The target was a winged helix-turn-helix domain-containing protein from Corynebacterium: MLLHISRDHPTPIPAQIAAGIRDAVATGALSPNDAIPSTRSLAEQLGVSRGSVVTAYDQLEGEGYLLTSQGAPTRIHPD

The starting binder was a nanobody, numbered sequentially along its chain: QVQLQESGGGLVQAGGSLRLSCAASGQTSSLATMGWFRQAPGKEREFVALIWLADGSTYYADSVQGRFTISRDNAETTVYLQMNSLKPEDTAVYYCAASTNVFAHRPGEFDYWGQGTQVTVSS

All structures and binding changes described here were computed, and none was observed experimentally.

## Variant 1: positions 29, 103 and 106

Phenylalanine in place of Ser29, leucine in place of Phe103 and lysine in place of Arg106 were predicted to destabilize the complex greatly. No reliable binding pose emerged. In the parent's CDR3, Phe103 had nestled against the target's Met1, Leu3, Leu30, Ile36, Pro37 and Leu42, and Arg106 had formed a salt bridge with target Asp34. Ser29, in CDR1, had no lasting contact. Leucine may have been too small for that broad hydrophobic patch, although the replacements could not be judged separately.

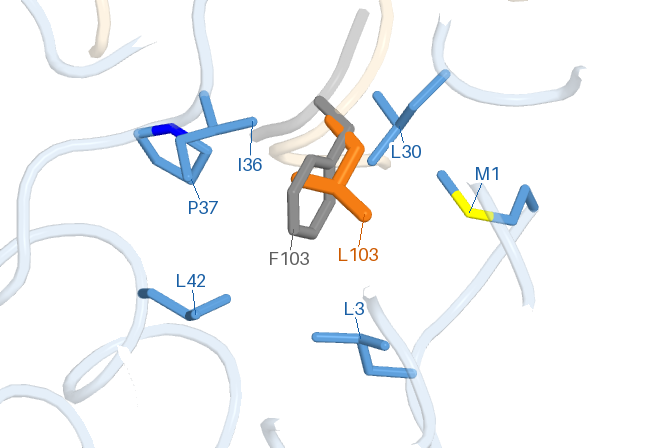
Leucine in place of Phe103 near target Leu3, Leu30, Ile36 and Leu42, with the old side chain gray, the new one orange and target residues blue. Throughout, dashed lines are the polar contacts of just the one model drawn; the description keeps to bonds found in a majority of the models.

## Variant 2: positions 55 and 58

Tryptophan in place of Asp55 and phenylalanine in place of Thr58, both in CDR2, were predicted to destabilize the complex. The variant's placement was uncertain. Asp55 had hydrogen-bonded to target Ser38 and Ser41 and rested against Arg40, whereas Thr58 only grazed target Pro73. A bulky indole probably could not replace a small carboxylate among those hydroxyls.

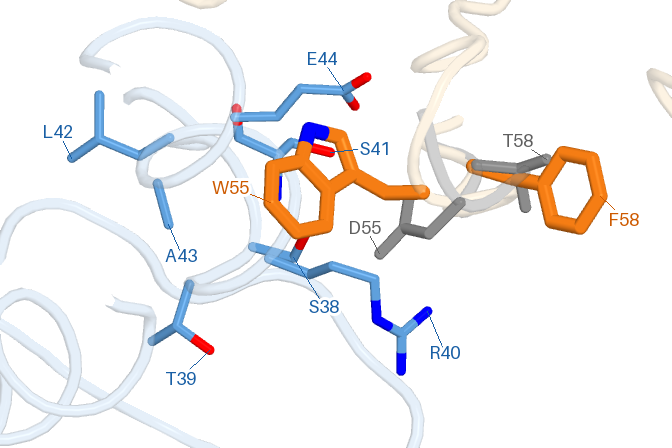
Tryptophan in place of Asp55 and phenylalanine in place of Thr58, overlaid on the parent's pose near target Ser38, Arg40 and Ser41.

## Variant 3: positions 55, 102 and 106

A large destabilization was predicted for serine in place of Asp55, leucine in place of Val102 and serine in place of Arg106. The model found no convincing pose. Val102 had lain against target Pro37 and Gln45, with a backbone hydrogen bond to the latter. The serines removed the charged groups that had engaged target Ser38, Ser41 and Asp34, plausibly costing polar anchors in both loops.

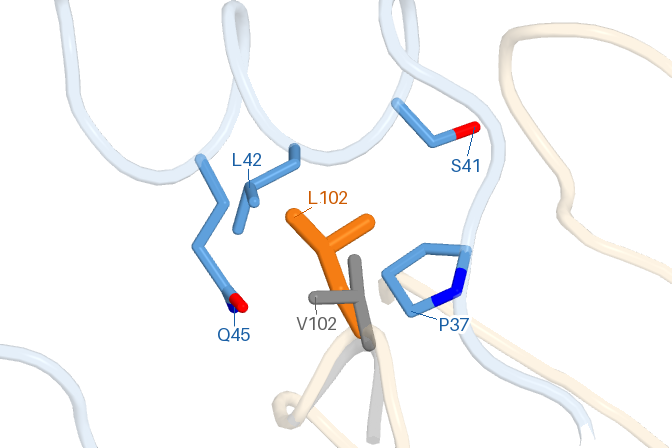
Leucine in place of Val102, overlaid on the parent's pose beside target Pro37, Ser41, Leu42 and Gln45.

## Variant 4: positions 100 and 103

With lysine in place of Thr100 and leucine in place of Phe103, the complex was predicted to be far less stable. Its geometry could not be established. Thr100 had bonded to target Gln45 through its backbone, which lysine could in principle also do. Suspicion therefore fell more on losing the aromatic ring from the hydrophobic patch.

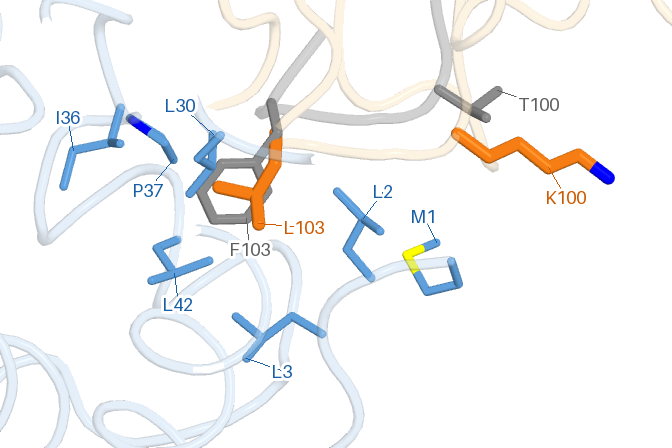
Lysine in place of Thr100 and leucine in place of Phe103, with target Met1, Leu3, Leu30 and Ile36.

## Variant 5: positions 52, 54 and 103

Glycine in place of both Trp52 and Ala54, with valine in place of Phe103, was predicted to destabilize the complex severely. No dependable pose remained. Trp52 had covered target Ile36, Pro37 and Ser41, and Ala54 had touched Ser41 and Glu44 in a target helix. The replacements stripped away much nonpolar surface, and the glycines may also have loosened CDR2.

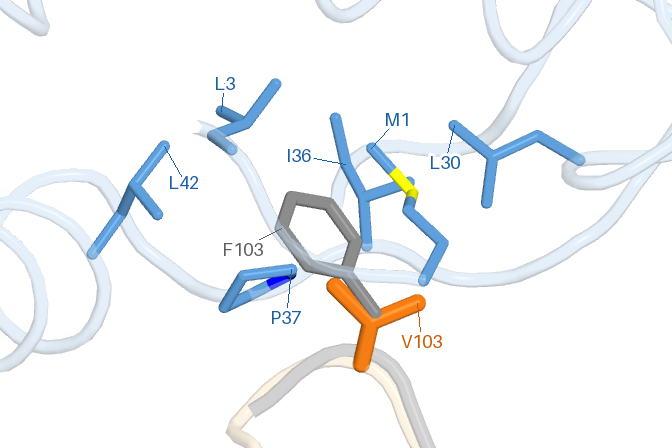
Valine in place of Phe103, overlaid on the parent's pose among target Leu3, Leu30, Ile36 and Leu42.

## Variant 6: positions 101 and 105

Aspartate in place of Asn101 and isoleucine in place of His105 were predicted to stabilize the complex. Asp101 kept asparagine's hydrogen bond to the backbone of target Met1 and also packed against that residue. Position 105 exchanged a glancing contact with target Asp34 for one with Ala35. A carboxylate may suit the backbone donors at the start of the target chain, but either replacement could have supplied the gain. This variant became the parent.

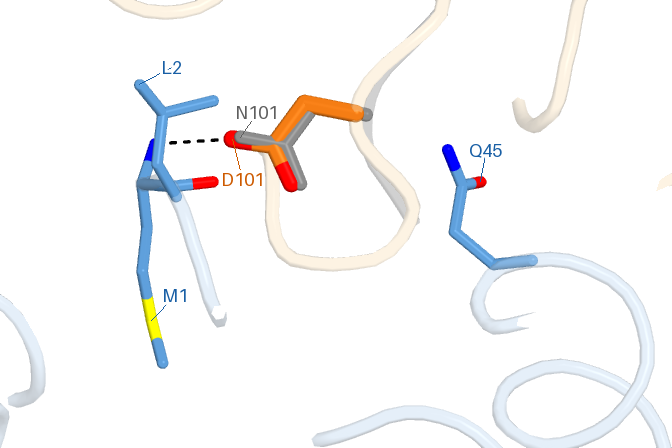
Aspartate in place of Asn101, with target Met1, Leu2 and Gln45.

## Variant 7: positions 52 and 57

Isoleucine in place of Trp52 and glycine in place of Ser57 brought a steep drop in predicted stability. The nanobody could not be placed with confidence. The parent's Trp52 spanned target Ile36, Pro37, Ser41 and Pro73, while Ser57 merely brushed target Ser38. Isoleucine is hydrophobic too, but probably lacked the flat face needed to cover that surface.

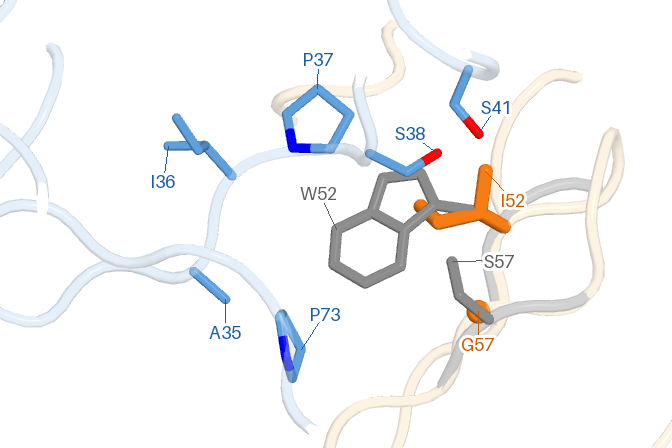
Isoleucine in place of Trp52 and glycine in place of Ser57, overlaid on the parent's pose near target Ile36, Pro37, Ser38 and Pro73.

## Variant 8: positions 103 and 105

Leucine in place of Phe103 and histidine in place of Ile105 were predicted to leave the complex much less stable. Again, no trustworthy pose was found. Ile105 had only skimmed target Ala35, and histidine there had been compatible with the starting pose. The likelier cause was thus the loss of Phe103 from the patch around target Leu3, Leu30 and Ile36.

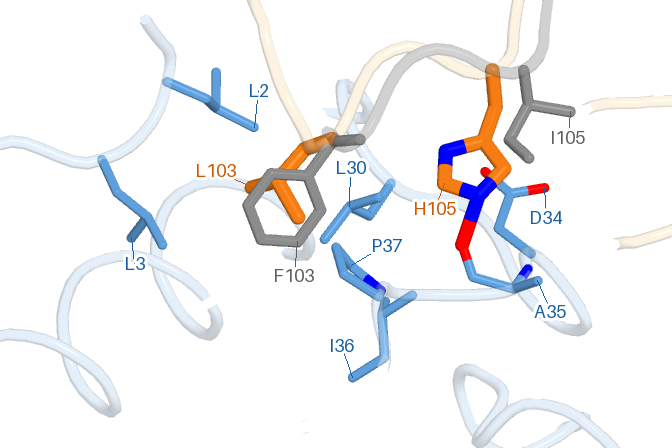
Leucine in place of Phe103 and histidine in place of Ile105, with target Leu3, Leu30, Asp34, Ala35 and Ile36.

## Variant 9: positions 59 and 106

For phenylalanine in place of Tyr59 and asparagine in place of Arg106, the prediction was a marked destabilization. Phe59, in CDR2, retained tyrosine's packing against target Ala35, Pro73 and Arg75 but lost its hydrogen bond to Arg75. The short, neutral Asn106 made no persistent contact, so the salt bridge to target Asp34 vanished. Either polar loss could have contributed.

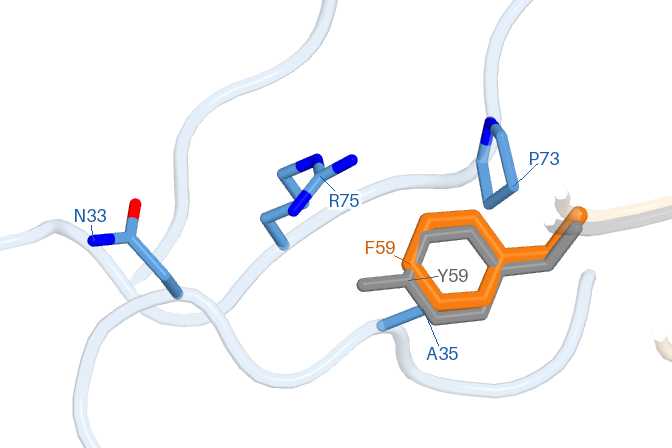
Phenylalanine in place of Tyr59, with target Ala35, Pro73 and Arg75.

## Variant 10: positions 58 and 102

Alanine in place of Thr58 and leucine in place of Val102 were predicted to destabilize the complex substantially. Ala58 grazed target Pro73 as threonine had. Leu102 kept valine's contacts with target Pro37, Ser41 and Gln45 and additionally reached Leu42. These contacts did not explain the decline, though both replacements removed a beta-branched side chain that may have helped shape its loop.

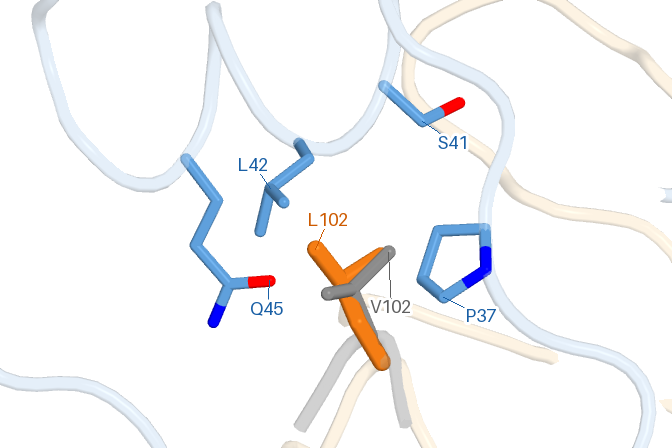
Leucine in place of Val102, with target Pro37, Ser41, Leu42 and Gln45.

## Variant 11: positions 52 and 101

Predicted stability fell sharply with leucine in place of Trp52 and phenylalanine in place of Asp101. The pose was unresolved. Leucine, like isoleucine earlier, offered less surface to target Ile36, Pro37 and Pro73, and the phenylalanine side chain could not reproduce aspartate's hydrogen bond to the backbone of target Met1. Both sites may have suffered.

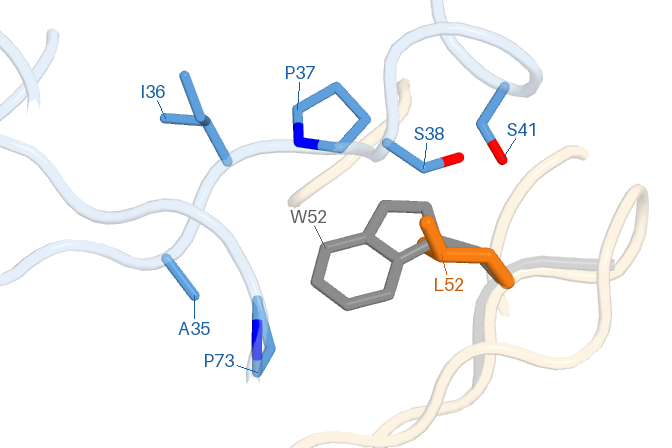
Leucine in place of Trp52, overlaid on the parent's pose near target Ile36, Pro37, Ser41 and Pro73.

## Variant 12: positions 59 and 109

The complex was predicted to gain stability from histidine in place of Tyr59 and glutamine in place of Glu109. His59 still lay against target Ala35 and Pro73 but gave up both packing and hydrogen bonding with Arg75. Gln109, like glutamate, hardly reached target Ala29. No new contact accounted for the gain, but the bond to Arg75 appeared dispensable. Both replacements were carried forward.

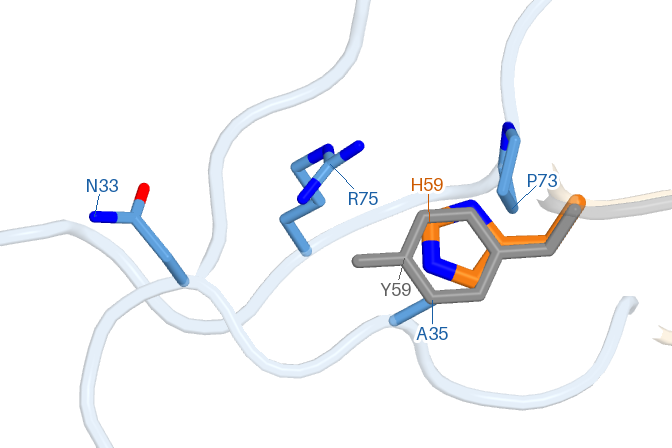
Histidine in place of Tyr59, with target Ala35, Pro73 and Arg75.

## Variant 13: positions 58, 101 and 109

Alanine in place of Thr58, asparagine in place of Asp101 and glutamate in place of Gln109 were predicted to destabilize the complex strongly. In this parent, Asp101 packed against target Met1 and bonded to the backbone of Leu2, whereas Asn101 held no stable contact. The neighboring Val102 also lost its backbone hydrogen bond to target Gln45, suggesting that CDR3 had shifted. Glu109 lost the faint touch on target Ala29, while Ala58 still skimmed Pro73.

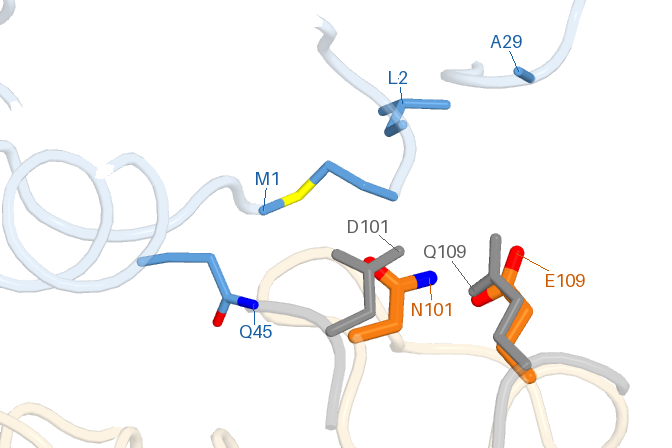
Asparagine in place of Asp101 and glutamate in place of Gln109, with target Met1, Leu2, Ala29 and Gln45.

## Variant 14: positions 57, 100 and 105

Valine in place of Ser57, serine in place of Thr100 and leucine in place of Ile105 were together predicted to stabilize the complex. Position 57 traded light contacts with target Ser38 and Ser41 for one with Pro73, and Ser100 preserved the backbone bond to target Gln45. Leu105 leaned on target Asp34, where isoleucine had leaned on Ala35. The binder's Trp52 no longer packed against target Ser41. These small shifts gave no clear cause for the gain. The variant became the new parent.

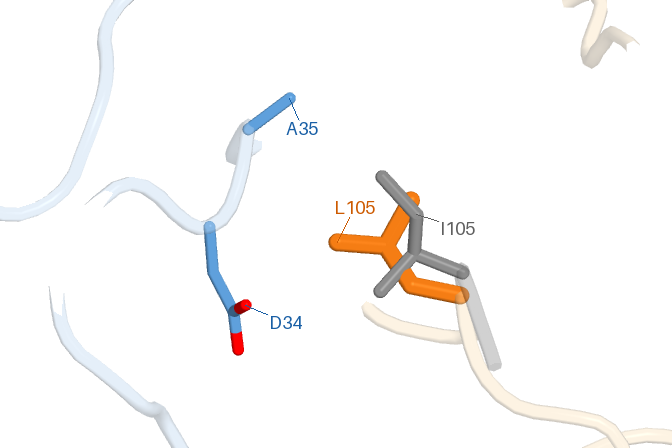
Leucine in place of Ile105, with target Asp34 and Ala35.

## Variant 15: positions 52 and 55

Tyrosine in place of Trp52 and serine in place of Asp55 led to a large predicted destabilization. No credible pose was obtained. Trp52 had covered target Ile36, Pro37 and Pro73, and Asp55 had bonded to target Ser38 and Ser41. A smaller ring and a shorter, uncharged hydrogen-bonding group were apparently inadequate in combination.

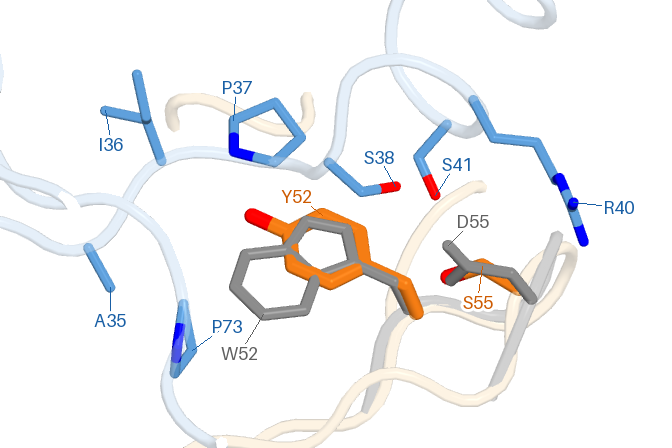
Tyrosine in place of Trp52 and serine in place of Asp55, overlaid on the parent's pose near target Pro37, Ser38, Ser41 and Pro73.

## Variant 16: positions 59 and 100

Phenylalanine in place of His59 and histidine in place of Ser100 were predicted to leave stability essentially unchanged. Phe59 added packing against target Arg75 to the contacts with Ala35 and Pro73, and His100 kept the backbone bond to target Gln45. This tolerance of Phe59 suggested that losing Arg106 had been the main problem in variant 9. The parent was retained.

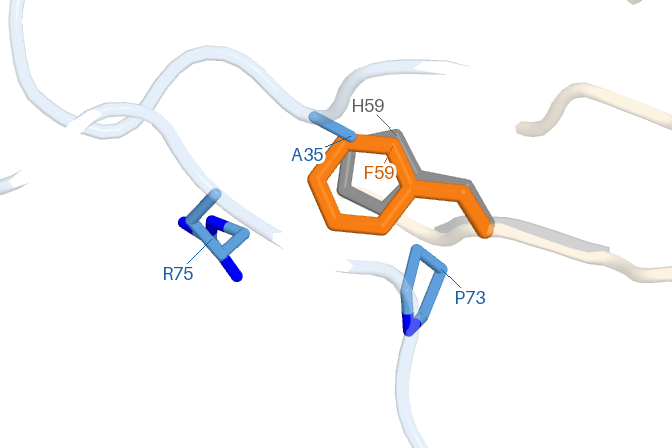
Phenylalanine in place of His59, with target Ala35, Pro73 and Arg75.

## What the predictions favored

The best design was variant 14, predicted to form a far more stable complex than the starting nanobody, with a confidently modelled interface. It carried the replacements Val57, His59, Ser100, Asp101, Leu105 and Gln109: QVQLQESGGGLVQAGGSLRLSCAASGQTSSLATMGWFRQAPGKEREFVALIWLADGVTHYADSVQGRFTISRDNAETTVYLQMNSLKPEDTAVYYCAASSDVFALRPGQFDYWGQGTQVTVSS

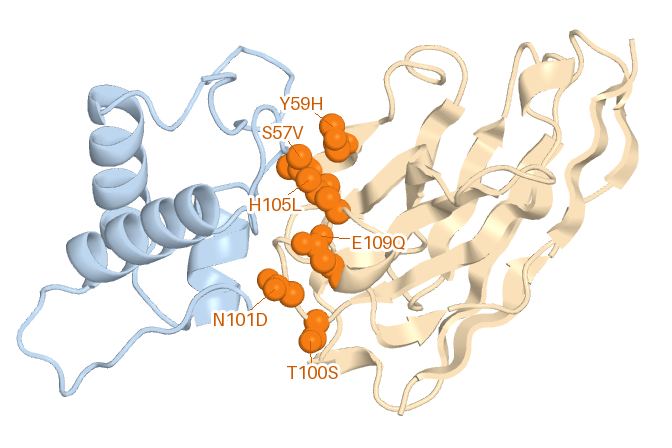
The final complex, with the target pale blue, the binder pale orange and side chains that differ from the start as orange spheres.

Because replacements always came in groups, the preferences at single positions were inferences. The predictions favored large aromatic anchors on the binder: Trp52 over target Ile36, Pro37 and Pro73, and Phe103 against target Leu2, Leu3, Ile21, Leu30, Ile36, Pro37 and Leu42. Around these, they favored Asp55 for target Ser38 and Ser41, Asp101 for the target's first residues, and the long, cationic Arg106, which finally bonded to target Ser31 as well as Asp34. A compact Val102 suited the surface by target Pro37 and Gln45.

The binder had more freedom at position 59, where several rings fitted against target Ala35 and Pro73, and at position 100, which bonded through its backbone. Aliphatic residues at 57 and 105 and a neutral Gln109 accompanied predicted gains. The changes to avoid, by these predictions, were shrinking either aromatic anchor, replacing Asp55, Asp101 or Arg106, enlarging Val102 and possibly replacing Thr58.